The target was a DUF3833 domain-containing protein from Pseudomonadota, possibly a single domain of it.

Target sequence: MAGCAGPVPADYASQTPQLDLKQYFNGKLLAHGIVTDRSGQVMQRFTVQLTGTWLGDTGTLDEQFSYADGRKETRIWTLQRGADGRYTGRAADVLGDAQGQAAGNALNWRYTLRVPLDGRTWEVDFDDWMFLVDEQVMLNRAVMSKFGIRLGEVLLSFQRLPG

Starting nanobody, numbered sequentially along the chain: QVQLQESGGGSVQPGGSLTLSCAASGYTFSLYNTGWFRQAPGKENEGVAAISSSGGSTTYADSVKGRFTISRDNAKDTVYLRMNSLKPEDTAIYYCASRYASPYFPSKYDYWGQGTQVTVSS

The two are predicted to dock like this:
């Protein structure tokens, strides 16, 4: 069964609500998430406070992570909204550009992340899918892999906040 | 060659102020969280303050909250610790240290400076 094509964003094109990252990631959001390893064990639990701001088609997502063990991390994405649901993005720990395609209620977001492991920095591929459940809540599942071998997943829920 | 170099230590009277600096080189500073740690005579090393790679999140030990302020300047590859209302119990060797900022993978403080002495004497 290796080599079968998985879903593509166009499979969801008729689904609602329609996802526009400029509208969804605009203002403050709260996310809750877990990281799982290959066996499905939960290795991390965290919250993210997000602030999204846009000037034209250029956006900034400020992500402030807080972990159950007290660890804190930050990441800032710079996003470019293009035509036909296309997006690109950059962040300090991401190699080159992240690539995204939205259709219907879905976004597929792909990037390679630099990751410290065992005293070395490794490049880990992320295949990240997001789906609006309704206008306020978006669920997100990212598969992490190296050389095509699944290392684990990140599961997140986002919720837009008043204001 | 990774290097963290502390400066600004010295002797002050109780109630005085000092600002420590930590200059970083040999790595991409903006990809790392940086913290200050201290070791007082006869005590174990303890965390004092930490600042995220972007500067958007700070944490402090309870013993220094309201008195110490951590900040960073990514254009100068430098982190600062402004210490006010110093007490004799703040006497210690102060170290800066950095760990890779990784949202999904734990990291440890792998880069350490040589330390700078702070002495608060009555």

All structures and effects on binding described here were computed, not measured.

The first mutant changed the nanobody's serine 57 to phenylalanine. This CDR2 serine had only grazed the target's Lys72 and Thr74. The model suggested that affinity stayed about where it was, and the starting design remained the reference. The ring lay against both residues and reached Gln64 and Phe65, but the added contact apparently offered little net benefit.

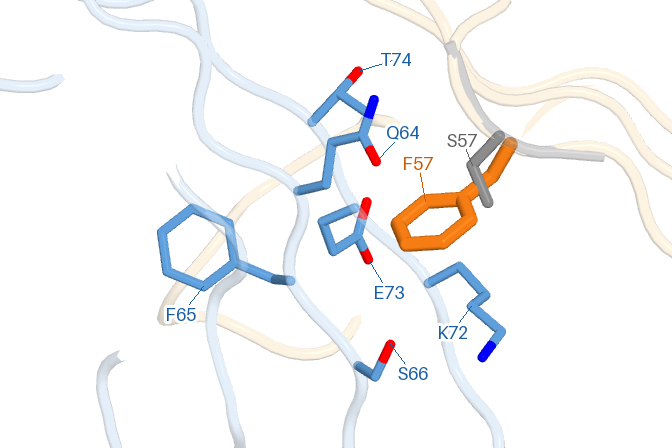
Serine 57 to phenylalanine, with the old side chain gray, the new one orange and target residues, including Gln64, Phe65, Lys72 and Thr74, blue. Each close-up shows one of several predicted models, with close polar atoms joined by dashes; the text goes by what most predictions agree on, which may be fewer bonds.

Tyrosine 104 to leucine altered a CDR3 residue that nestled among the target's Val35, Phe65, Phe126 and Val154 and hydrogen-bonded to Arg75. Relative to the reference, the predicted interaction was far weaker, and tyrosine stayed. The mutant could not be placed reliably on the target. Leucine is hydrophobic, but probably lacked the reach and polar tip this pocket favored.

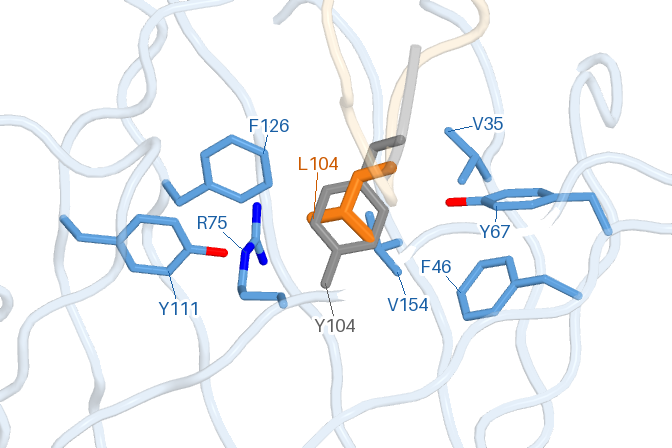
Tyrosine 104 to leucine, with the target's Val35, Arg75, Phe126 and Val154.

Asparagine 33 to arginine replaced a CDR1 hydrogen-bond partner of the target's Glu73. Predicted binding worsened, and the mutation was dropped. Arginine bonded to the backbone of Lys72 instead of pairing with the glutamate, while the nanobody's Arg99 lost its own bond to that backbone and Ser52 and Pro106 lost contacts. The long side chain seemed to disturb an established arrangement.

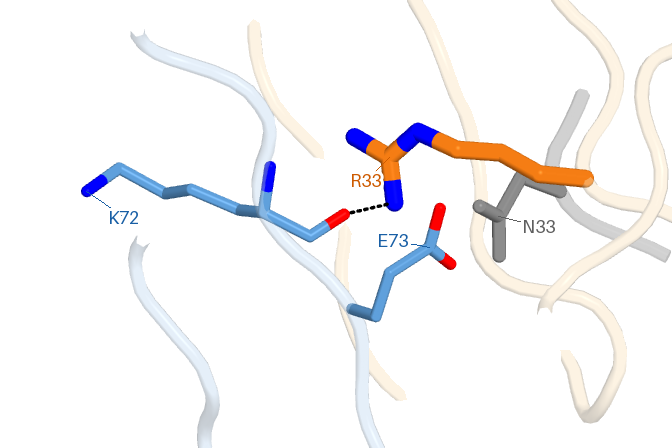
Asparagine 33 to arginine, with the target's Lys72 and Glu73.

Binding was next evaluated for phenylalanine 105 to proline, at a CDR3 position resting against the target's Val115 and Met144. The mutation was predicted to hurt badly and was discarded. No dependable complex emerged. Proline removes the aromatic surface and constrains the backbone, and either could have been responsible.

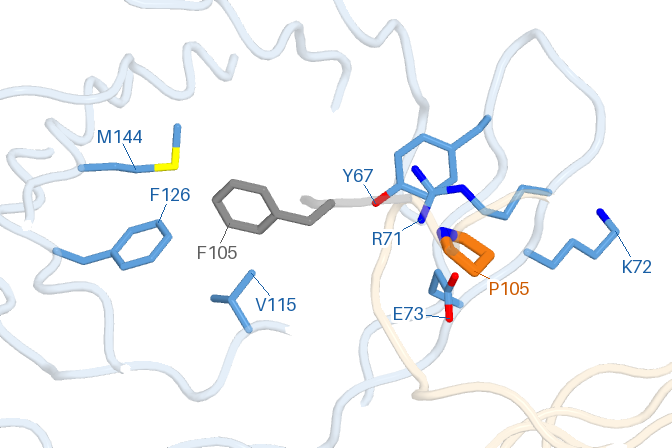
Phenylalanine 105 to proline, overlaid on the earlier pose with the target's Val115, Phe126 and Met144.

Tyrosine 100 to glycine removed a CDR3 ring that lay along the target's Arg114, Val115 and Pro116 and hydrogen-bonded to the Arg114 backbone. The model suggested higher affinity, and this mutant became the reference. Glycine only brushed Glu73 and Pro116, but the nanobody's Leu31 now met Arg114 and its Tyr32 met Pro116. The bulky ring may have been keeping CDR1 from settling onto the target.

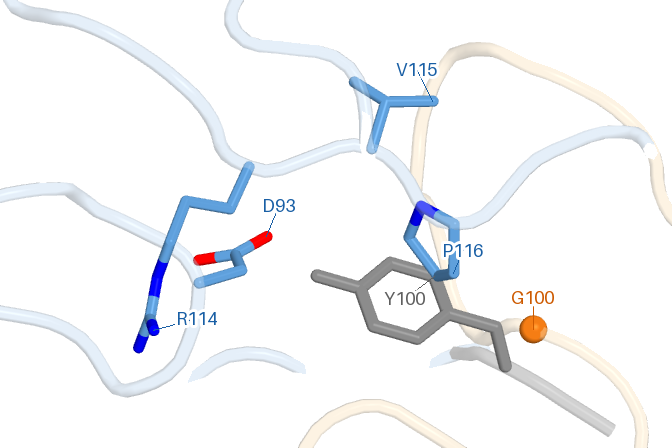
Tyrosine 100 to glycine, with the target's Arg114, Val115 and Pro116.

Tyrosine 32 to leucine changed the CDR1 residue now touching the target's Pro116. Relative to the Gly100 reference, the computed interaction was much weaker, so tyrosine was retained. Leucine still reached Pro116 and some contacts appeared elsewhere, but the nanobody's Arg99 and Ser102 lost contacts with the target's Arg71. Aromatic rings stack well against proline, and this one may also have helped position CDR3.

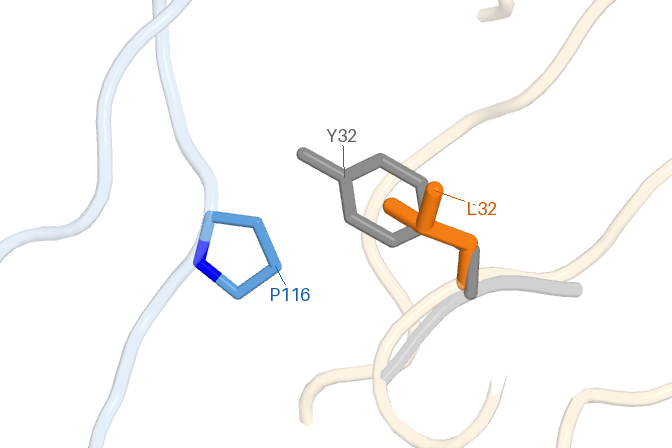
Tyrosine 32 to leucine, with the target's Pro116.

Leucine 31 to glycine stripped away a CDR1 side chain that leaned on the target's Asp93 and Arg114. Predicted binding worsened sharply, and the reference stood. Glycine merely skimmed Ala92, and the nanobody's Tyr104 lost a backbone hydrogen bond to Gln44. New contacts elsewhere apparently could not replace leucine's cover over the nonpolar parts of those charged residues.

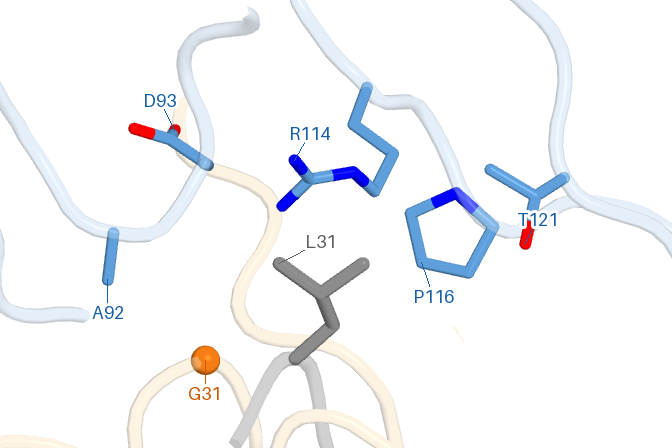
Leucine 31 to glycine, with the target's Ala92, Asp93 and Arg114.

Tyrosine 104 to alanine was evaluated next. In the current reference, this tyrosine sat among the target's Val35, Phe46, Arg75, Phe126 and Val154, bonding to Arg75 and, through its backbone, to Gln44. The predicted harm was large, and alanine was rejected. The model found no convincing arrangement, plausibly because a methyl group would leave the pocket nearly empty.

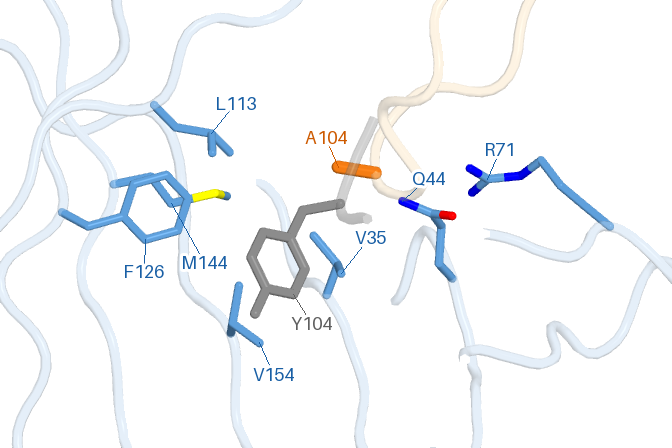
Tyrosine 104 to alanine, overlaid on the earlier pose with the target's Val35, Gln44, Phe126 and Val154.

Proline 106 to arginine changed a CDR3 residue in glancing contact with the target's Gln44, Arg71 and Leu117. The model left affinity essentially unchanged, and proline was kept. Arginine formed a salt bridge with the target's Asp69 but also pressed against the positively charged Arg71, so attraction and repulsion may have cancelled.

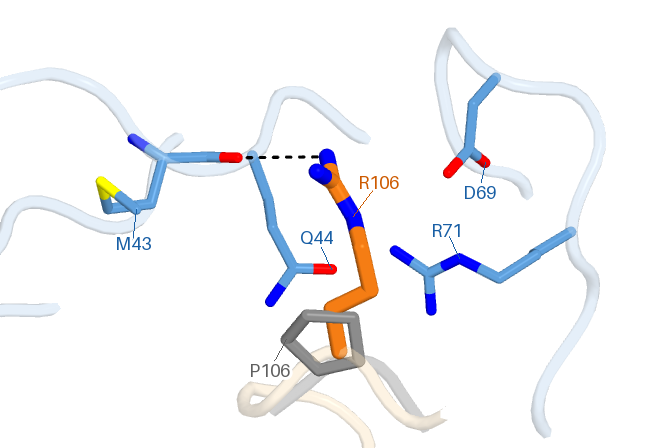
Proline 106 to arginine, with the target's Gln44, Asp69 and Arg71.

Leucine 31 to asparagine put a polar group where leucine had touched the target's Asp93 and Arg114. Relative to the reference, the modelled interaction was weaker, and leucine stayed. Asparagine held only Arg114, and despite some new contacts elsewhere, the nanobody's Ser54 and Tyr104 lost hydrogen bonds to Thr74 and Gln44. The loss was milder than with glycine, suggesting that both bulk and nonpolar character mattered.

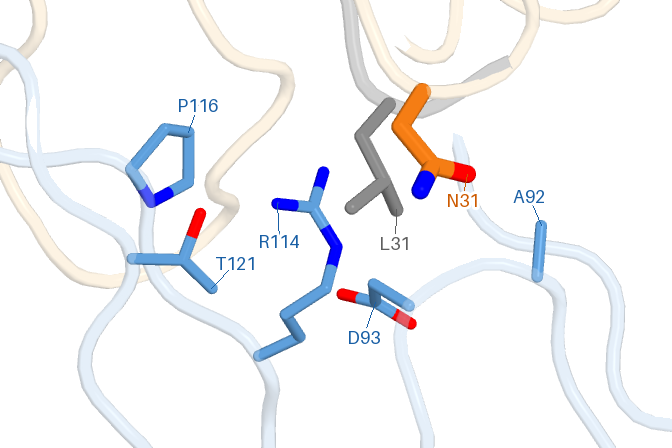
Leucine 31 to asparagine, with the target's Asp93 and Arg114.

Phenylalanine 105 to tyrosine added a hydroxyl to the ring lying against the target's Val115, Val124 and Met144. Computed binding worsened, and the mutation was set aside. The ring kept Val115 and Met144 but lost Val124, and the neighboring Tyr104 lost its backbone bond to the target's Gln44. This greasy patch probably accommodated a polar group poorly.

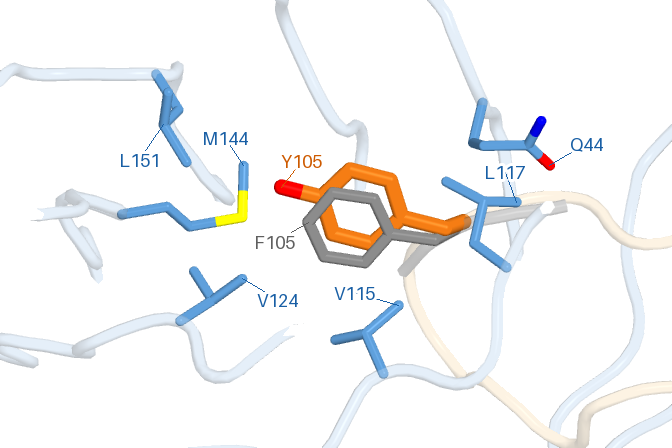
Phenylalanine 105 to tyrosine, with the target's Val115, Val124 and Met144.

Binding was evaluated for tyrosine 104 to phenylalanine, which kept the pocket-filling ring but removed the hydroxyl available to the target's Arg75. It was predicted to hurt severely and was not adopted. The mutant had no trustworthy docked position. Since only the hydroxyl differed, its hydrogen bond was likely central to anchoring the loop.

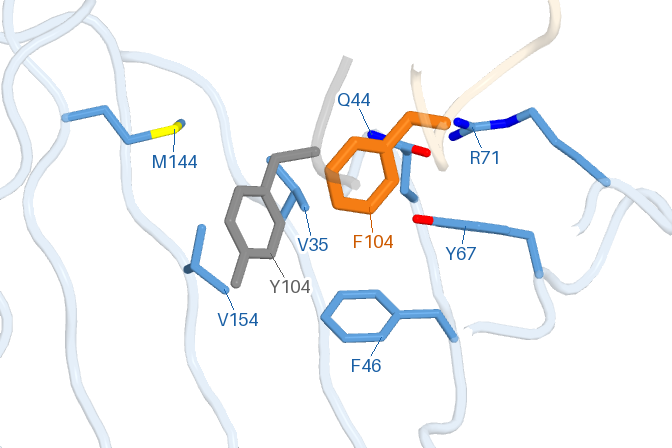
Tyrosine 104 to phenylalanine, overlaid on the earlier pose with the target's Val35, Phe46 and Val154.

Tyrosine 104 to lysine exchanged the same ring, with its hydrophobic contacts and bond to the target's Arg75, for a flexible, charged chain. The model suggested far lower affinity, and tyrosine again stayed. The binding geometry was left uncertain. A positive charge would be expected to fare badly among nonpolar residues and beside an arginine.

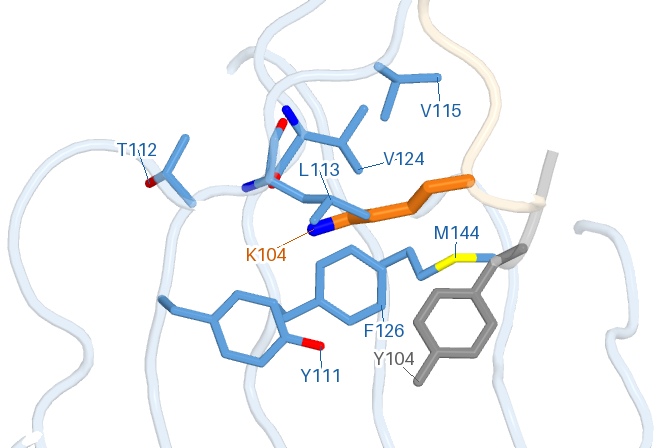
Tyrosine 104 to lysine, overlaid on the earlier pose with the target's Leu113, Phe126 and Met144.

Serine 52 to threonine added a methyl group to a CDR2 residue that now scarcely reached the target's Thr74. Relative to the reference, the predicted interaction was stronger, and Thr52 was carried forward alongside Gly100. Threonine fitted against Lys72, Glu73 and Thr74 and hydrogen-bonded to the last. The backbones of the nanobody's Gly56 and Ser102 also gained bonds to Gln64 and Glu73. The branched side chain probably seated the nanobody more snugly along this strand.

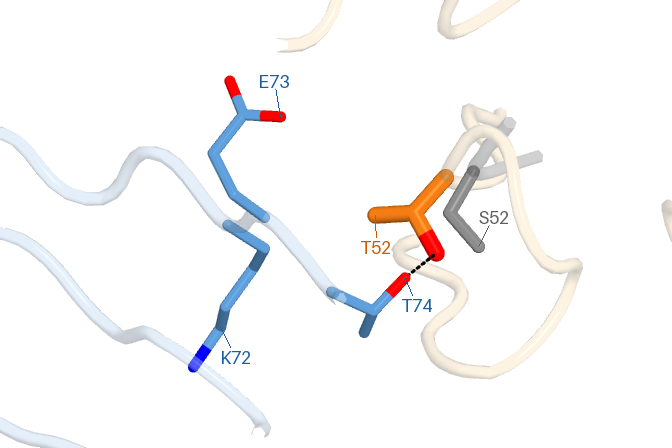
Serine 52 to threonine, with the target's Lys72, Glu73 and Thr74.

Serine 54 to asparagine changed another CDR2 residue hydrogen-bonded to the target's Thr74. Predicted binding improved, and this mutant became the reference. Asparagine bonded to the same residue, so the contacts did not explain the gain, although its longer amide might have offered better geometry.

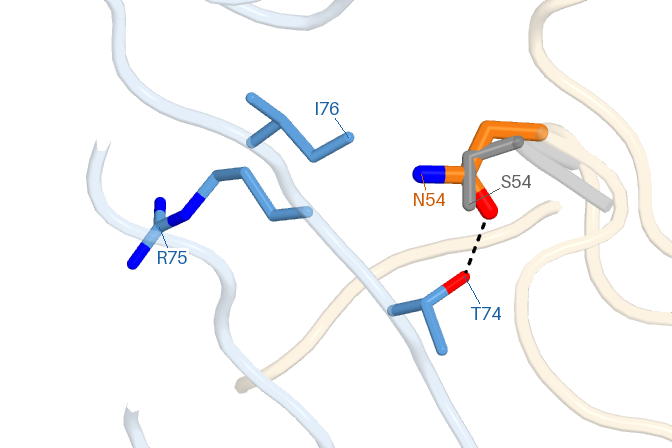
Serine 54 to asparagine, with the target's Thr74, Arg75 and Ile76.

Binding was then evaluated for serine 102 to lysine, at a CDR3 position whose backbone bonded to the target's Glu73. The mutation was predicted to hurt and was dropped. Lysine kept that bond, added others to Arg71 and Pro116, and lay against Val115 and Pro116, while the nanobody's Pro106 lost Gln44. The richer contacts did not account for the decline; partly burying a charge may have cost more than they returned.

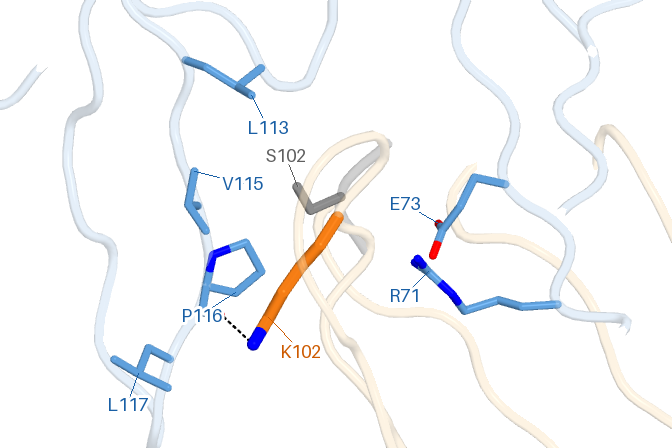
Serine 102 to lysine, with the target's Arg71, Glu73, Val115 and Pro116.

Threonine 52 to serine, now with Asn54 present, removed the methyl group from the residue spanning the target's Lys72, Glu73 and Thr74. The model suggested much lower affinity, and threonine was retained. Serine still bonded to Thr74 but lost the other two, and the nanobody's Gly56, Thr59 and Ser102 lost their holds on Gln64, Lys72 and Glu73, respectively. The methyl group thus appeared to support a wider network.

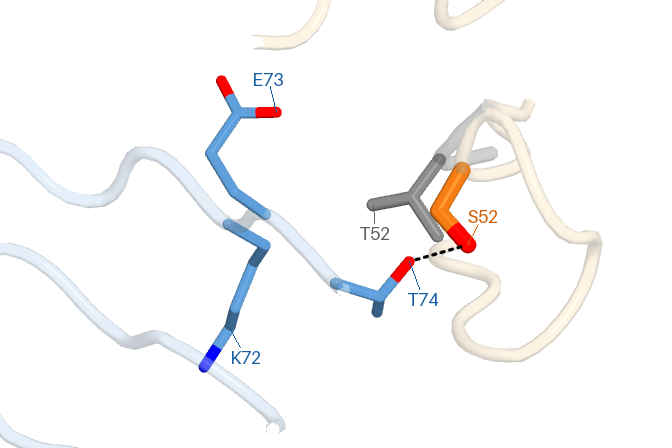
Threonine 52 to serine, with the target's Lys72, Glu73 and Thr74.

Arginine 99 to leucine replaced a CDR3 residue that formed a salt bridge with the target's Glu73, bonded to the Lys72 backbone and lay against the like-charged Arg71. Relative to the reference, the predicted interaction was far weaker, and arginine stayed. No reliable complex was obtained. The two polar links probably outweighed any repulsion from Arg71.

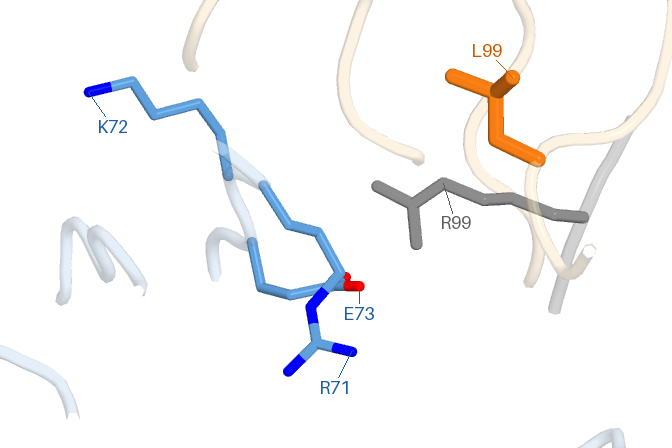
Arginine 99 to leucine, overlaid on the earlier pose with the target's Arg71, Lys72 and Glu73.

The best design combined tyrosine 100 to glycine, serine 52 to threonine and serine 54 to asparagine. It was predicted to bind far better than the starting nanobody, with a confidently modelled interface.

Final sequence: QVQLQESGGGSVQPGGSLTLSCAASGYTFSLYNTGWFRQAPGKENEGVAAITSNGGSTTYADSVKGRFTISRDNAKDTVYLRMNSLKPEDTAIYYCASRGASPYFPSKYDYWGQGTQVTVSS

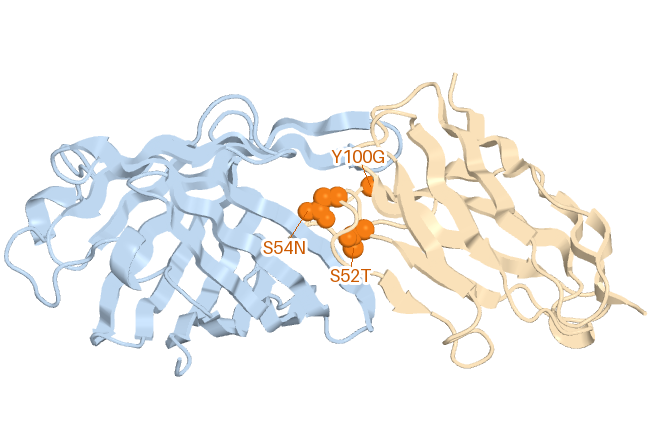
The final complex, with the target pale blue, the nanobody pale orange and the side chains that differ from the start as orange spheres.

The predictions favored a binder anchored by two aromatic CDR3 residues. Position 104 called for tyrosine, with its ring among the target's Val35, Phe126 and Val154 and its hydroxyl available to Arg75. Position 105 preferred phenylalanine against Val115, Val124 and Met144. Along the target's strand from Lys72 to Thr74, the model favored Arg99 and Asn33 as partners for Glu73, and Thr52 and Asn54 for Thr74. Near the target's Arg114 and Pro116, it preferred the nonpolar Leu31 and aromatic Tyr32, with glycine at 100 apparently leaving them room.

The predictions argued against removing the hydroxyl at 104, adding one at 105, shrinking 31 or 52, giving up the arginine at 99, or placing long, positive side chains at 33 or 102. Positions 57 and 106 accepted larger residues without computed benefit, so extra contacts alone were a poor guide to a better design.